User: A tryptophan sits in a loop at the site this nanobody faces on an archaeal flavin reductase like domain-containing protein.

The target is: MTDNRKEIGSYEYMEAFMSRAAHVVSMDTNGKINVMALLWKTIGELWMLPVITIAVSPYRYTFKLLTEGVQEFTINIPSSKIADTIDITGSLSGRDIDKFKETGLEIIEGKRTKVPTLKDCILTYECKIVHSCKSGSMASHHLFFGQILTAYASNEIIK

The starting nanobody is: QVQLQESGGGLVQAGGSLRLSCAASGSTFSSLVFGWYRQAPGKQRELVAVIGKTFIYYADSVKGRFTISRDNAKNTVYLQMDSLRPEDTAVYYCNAINGLRDDPEYWGQGTQVTVSS

In silico complex, binder last:
């Protein structure tokens, strides 16, 4: 009733996933959450699992949470209603600021993850981190491989 | 790559004003997000203000007294500091990022601001 999202196949809306910036949500061991915008992500099959891979700079607060916190993340593709929050969550550090206060972004409890998802998104993915590594010579970013535990879409993208 | 250089710090009496400048080189200035941070002796670095593409942010401790602005023609970011207080004494650092590419943060060397009572 308060959740207008329907479960989808992991790859069902791959083009929309790949073409848009996302909010990644992460959580420390005390349950404190952070949100950060990112562009660099992939979706596909590895190790017989549906996997989203995200690239995160070691200079960002999210890196600390993904390495030292709850080994999960959620990927949230914003609707047009909250599209302008991408600039804010991509530009400010959760180390310095409560980004949820500054953006008004609202959470929805995860169905499979302790890390919550975001309201008003067209696509949502709940992921468990199964591996991470450096980007090698291509960038300073680390790659975090998240097994997709569940994915859902809003009625707006399904229509 | 981006290089940042702060200037405009100095000694000022309480109630006075200073304007800090941060000159940027080596990148497209208009696409970056800039911030001012400060660090007092024995304290952790804290965020003062941020100017992005679509927003400006101020810490509560400086709201109403400090103004961040940018001049794209001069590739310079400013922090106008009015009604200064002794607790504003710190080294002020300029910072720049391109948040969506998740690039490394760029930092200046800092400029000292000292507010005497």
């Amino acid at each position: 009733m308060t959740d207008n999202r329907k479960e989808i196949g992991s790859y069902e809306y791959m083009e929309a996933f790949m073409s848009r910036a996302a909010h990644v949500v992460s959580m420390d061991t005390n349950g404190k959450i952070n949100v950060m915008a990112l562009l660099w992500k992939t979706i596909g099959e590895l190790w017989m699992l549906p996997v989203i891979t995200i690239a995160v700079s070691p200079y960002r607060y999210t890196f600390k949470l993904l390495t030292e916190g709850v080994q999960e993340f959620t990927i949230n593709i914003p609707s047009s209603k909250i599209a302008d929050t991408i600039d804010i969550t991509g530009s400010l550090s959760g180390r310095d600021i409560d980004k949820f206060k500054e953006t008004g972004l609202e959470i929805i409890e995860g169905k499979r993850t302790k890390v919550p998802t975001l309201k008003d998104c067209i696509l949502t993915y709940e992921c468990k981190i199964v591996h991470s590594c450096k980007s090698g010579s291509m960038a300073s970013h680390h790659l975090f491989f998240g097994q997709i535990l569940t994915a859902y879409a809003s009625n707006e993208i399904i229509k | 790559q981006v290089q940042l250089q702060e200037s405009g710090g100095g000694l000022v009496q309480a109630g006075g004003s200073l304007r800090l400048s941060c000159a940027a080189s080596g990148s497209t200035f208009s696409s970056l997000v800039f911030g001012w941070y400060r660090q007092a002796p024995g304290k952790q670095r804290e965020l003062v203000a941020v100017i992005g593409k679509t927003f400006i942010y101020y810490a509560d401790s400086v709201k109403g007294r400090f103004t961040i602005s940018r001049d794209n023609a001069k590739n310079t970011v400013y922090l106008q500091m009015d009604s200064l207080r002794p607790e504003d004494t710190a080294v002020y650092y300029c910072n720049a990022i391109n948040g969506l590419r998740d690039d490394p943060e760029y930092w200046g060397q800092g400029t000292q601001v000292t507010v005497s009572s």

How should I read the comparisons?

Advisor: Structures and binding effects alike are computed estimates, which only experiments could confirm. Numbering is sequential along each chain, not an antibody scheme. Replacements are always in the binder, and target residues are called out as such.

User: Does R101Y with D102R leave binding unchanged?

Advisor: Yes, essentially, as predicted. In CDR3, Y101 keeps the backbone hydrogen bond to target H141 and adds packing on target L39 and that tryptophan, W40. R102 trades a salt bridge with target R60 for a like charge nearby. Gain and loss may cancel, and the start remains the running best.

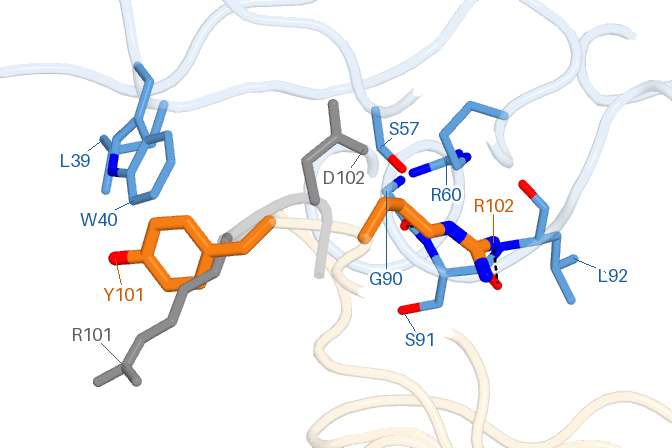
D102R and R101Y near target L39, W40 and R60, with old side chains gray, new ones orange and target residues blue. Each close-up shows one of several predicted models, with close polar atoms joined by dashes; the text counts only contacts that most of the models share.

User: Would you expect F55R with R101Y to help engagement?

Advisor: No, it should hinder it. The mutant has no reliable pose, so its contacts are unknown. In CDR2, F55 lies against target D87, I88, S91 and L92, a partly greasy patch that probably suits a charged arginine poorly.

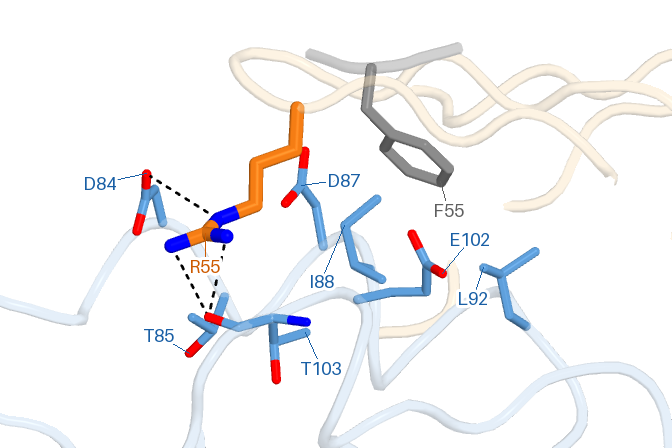
F55R near target D87, I88 and L92.

User: Which binds more strongly, V33L with Y57L or the running best?

Advisor: The running best, by prediction. Again the mutant cannot be placed with confidence. V33 in CDR1 touches target S91, while Y57 in CDR2 covers target I97 and E102. Leucine may crowd the first spot or underfill the second.

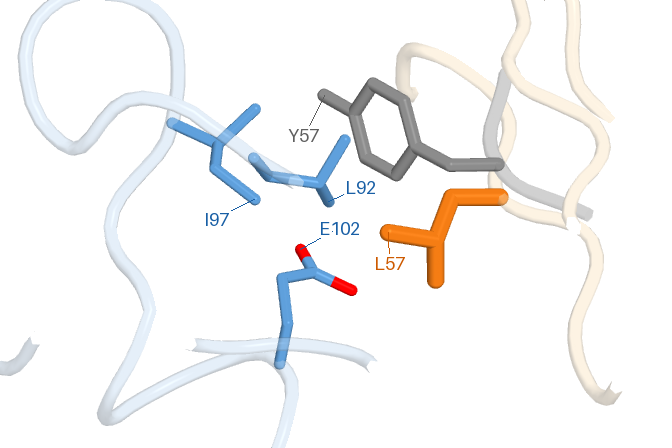
Y57L near target L92, I97 and E102.

User: Is the effect of K53H with N98F on affinity positive, negative or null?

Advisor: Positive in the model, so both carry forward. K53 only grazes target D87, whereas H53 rests against it and forms a backbone hydrogen bond. T54 also settles against that aspartate. Position 98 makes no lasting target contact before or after, so a snugger CDR2 is the likelier cause, though neither replacement is isolated.

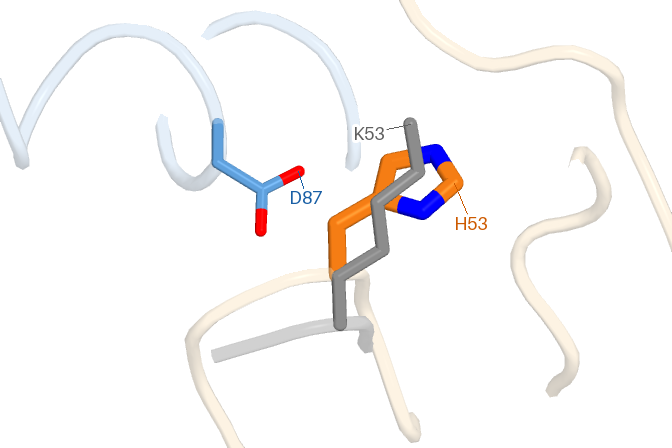
K53H beside target D87.

User: Does G99P with D102N compromise binding?

Advisor: No, it is a predicted improvement and becomes the running best. P99 sits on target G90, which the glycine hardly reaches. N102 gives up the salt bridge but still lies against target R60, touches target M36 and makes a backbone hydrogen bond with target S57. L100 also pairs its backbone with target L39. Proline may stiffen CDR3 in a useful shape.

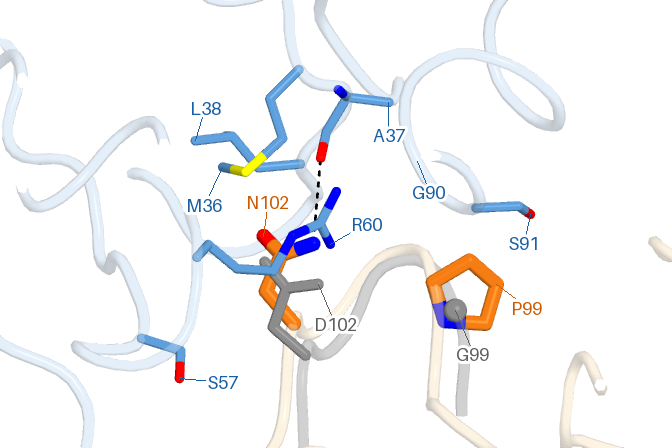
D102N and G99P near target M36, S57, R60 and G90.

User: Does T28G with R101Y leave binding unchanged?

Advisor: Yes, it is predicted to be about the same, and neither is kept here. Position 28 stays clear of the target. Y101 adds contact with target L39, but arginine already provides the packing on target W40 and the backbone bond to target H141, perhaps leaving little to gain.

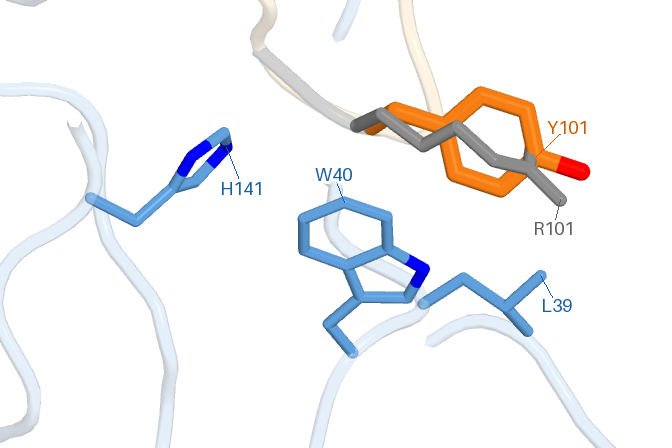
R101Y near target L39, W40 and H141.

User: Should V50W with F55I help engagement?

Advisor: No, the prediction is weaker engagement. V50 touches target L92, while W50 spreads over the whole patch F55 held, and I55 shifts toward target D84. V33, H53 and Y57 each lose packing, suggesting that the bulky ring unsettles its neighbours.

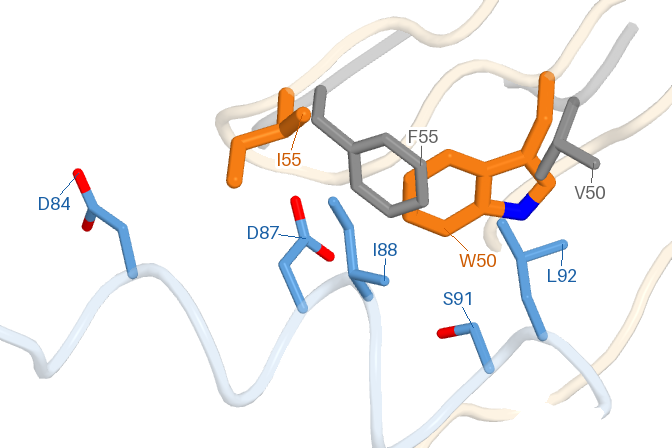
F55I and V50W near target D84, D87, I88, S91 and L92.

User: How does V33P with F55M compare with the running best?

Advisor: The running best is predicted to bind far more strongly. P33 still touches target S91, and M55 keeps the phenylalanine's contacts except that serine. So small a change hardly explains the drop. Proline may strain the backbone, or flexible methionine may substitute poorly for a flat ring.

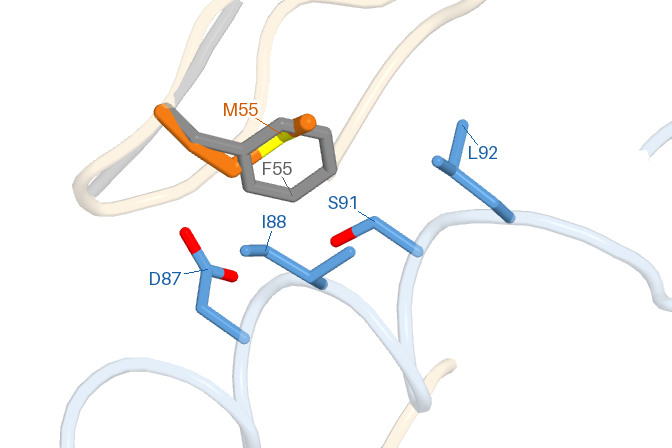
F55M near target D87, I88, S91 and L92.

User: What is the effect of T54S, L100F, N102S and P104V on affinity?

Advisor: Strongly negative, as computed. S54 keeps its hydrogen bonds to target D87, but F100 loses the backbone pairing with target L39 despite broader packing. S102 bonds to target R60 while letting go of target M36 and S57, and V104 leaves target Y59. CDR3 seems to be displaced, with no single replacement clearly responsible.

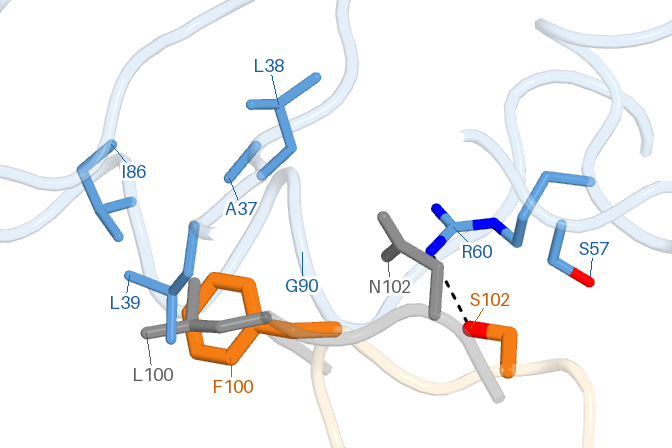
L100F and N102S near target L39, S57, R60 and G90.

User: Do T28G, S31E, V33S and R101Y together compromise binding?

Advisor: No, predicted binding improves, and all four join the running best. S33 hydrogen-bonds to target S91, where valine only packs, and H53 gains another bond to target D87. Y101 keeps the arginine's contacts, while positions 28 and 31 stay off the target. Since T28G with R101Y makes little difference, the serine-to-serine bond is a plausible cause, though S31E could contribute.

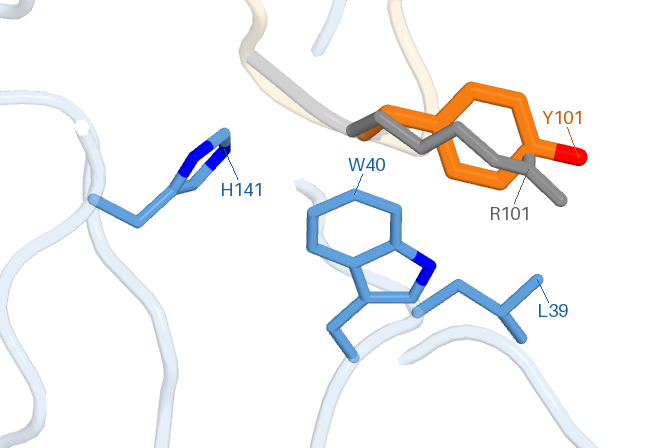
R101Y beside target L39, W40 and H141.

User: Do V50F, F55V, N102Y and P104L leave binding unchanged?

Advisor: No, modelled binding falls sharply. F50 reaches target S91 and L92, but the smaller V55 leaves both. Y102 loses the asparagine's packing and its bonds to the backbone of target A55 and S57, and L104 comes away from target Y59. Tyrosine may be too large for that polar niche.

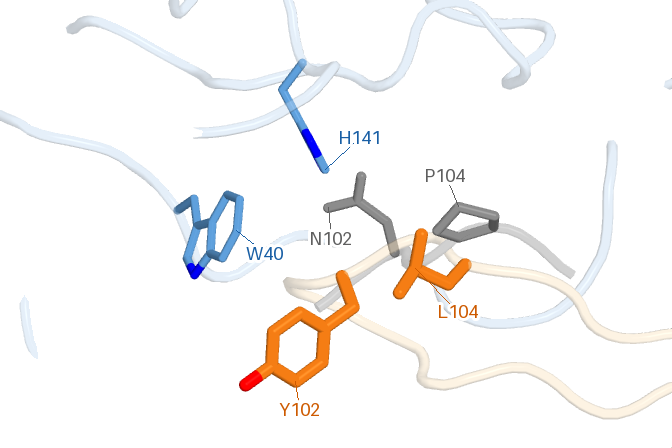
N102Y and P104L with target W40 and H141, the old binder laid onto the new pose.

User: Would you expect V50E, F55P, Y57F and Y101D to help?

Advisor: No, they should hinder engagement severely, and no dependable pose emerges. Presumably the acids are unwelcome beside target L92 and W40, and proline cannot cover the F55 patch. The effect of removing the Y57 hydroxyl cannot be separated out.

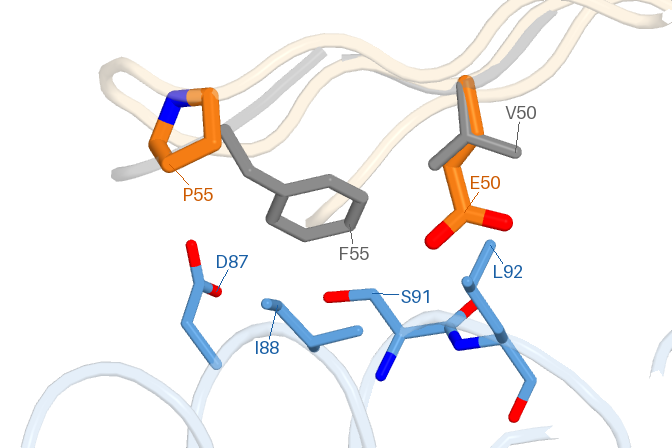
F55P and V50E near target D87, I88, S91 and L92, the mutant laid onto the earlier design's pose.

User: Rank S33R with L100Q against the running best.

Advisor: The running best appears far stronger in the prediction. R33 bonds to the backbone of target S91, and H53 loses a hydrogen bond to target D87. Q100 keeps the pairing with target L39 but brings a polar amide against target A21 and I86. Crowding or a buried polar group could be costly, though the contacts alone do not explain so large a loss.

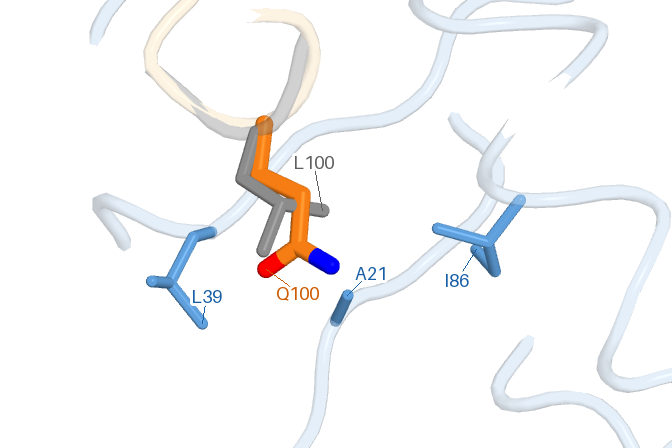
L100Q near target A21, L39 and I86.

User: Are T54V, F55W, L100A and D103G positive, negative or null for affinity?

Advisor: Negative, by a wide predicted margin. V54 lacks threonine's hydroxyl and loses the hydrogen bonds to target D87. W55 holds target I88 and L92 but slips off target D87 and S91. A100 keeps its backbone pairing and position 103 stays peripheral, so the looser hold on the aspartate is a reasonable suspect.

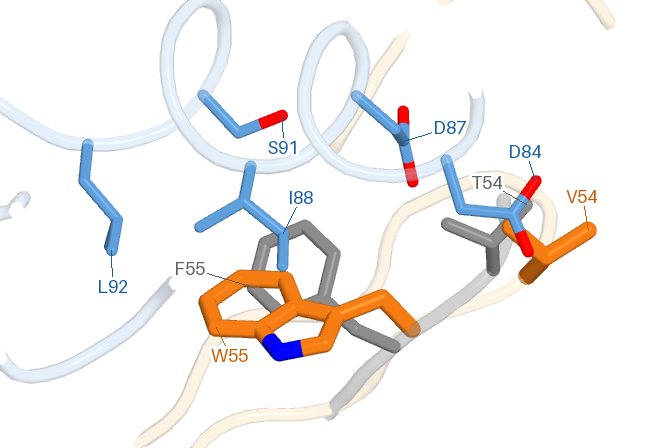
F55W and T54V near target D84, D87, I88, S91 and L92.

User: Do V50I, G52N, T54Y and P99H compromise binding?

Advisor: Yes, heavily according to the model, which finds no convincing pose. Every replacement adds bulk: at 50 beside target L92, at 52 and 54 beside target D87, and at 99 over target G90. These spots probably lack the room.

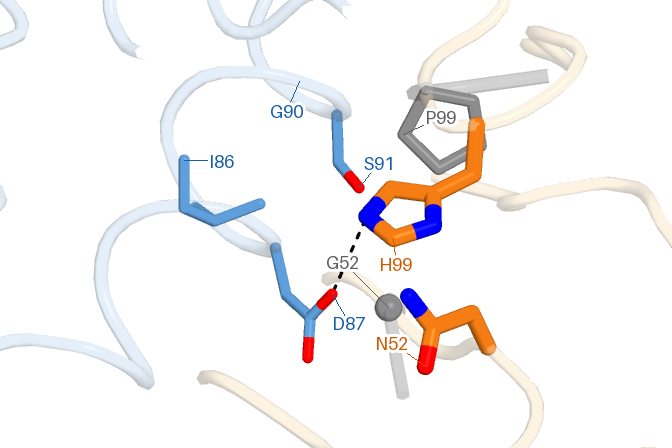
P99H and G52N near target I86, D87, G90 and S91.

User: Which design is best overall, and what does this target want?

Advisor: The best carries T28G, S31E, V33S, K53H, N98F, G99P, R101Y and D102N. It has a confidently modelled interface and is predicted to bind far better than the start.

Its sequence is: QVQLQESGGGLVQAGGSLRLSCAASGSGFSELSFGWYRQAPGKQRELVAVIGHTFIYYADSVKGRFTISRDNAKNTVYLQMDSLRPEDTAVYYCNAIFPLYNDPEYWGQGTQVTVSS

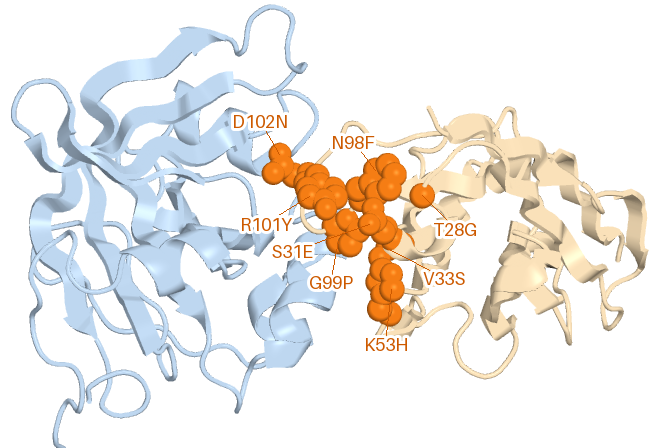
The final complex, with the target pale blue, the binder pale orange and side chains that differ from the start as orange spheres.

The predictions favor hydrogen-bonding partners for target D87 at binder positions 53 and 54, and a small hydroxyl at 33 for target S91. They favor phenylalanine at 55 over target I88 and L92, with a compact V50 beside it and Y57 on target I97 and E102. Every mutant that replaces F55 fares worse, though always with other changes.

In CDR3, they favor proline at 99 against target G90, L100 pairing its backbone with target L39, a compact amide at 102 near target S57 and R60, and P104 on target Y59. Either tyrosine or arginine at 101 can cover target W40. They argue against extra bulk at 33, 50 and 52, new charges on the greasy patch around target L92, and anything that loosens the bonds to target D87 and L39.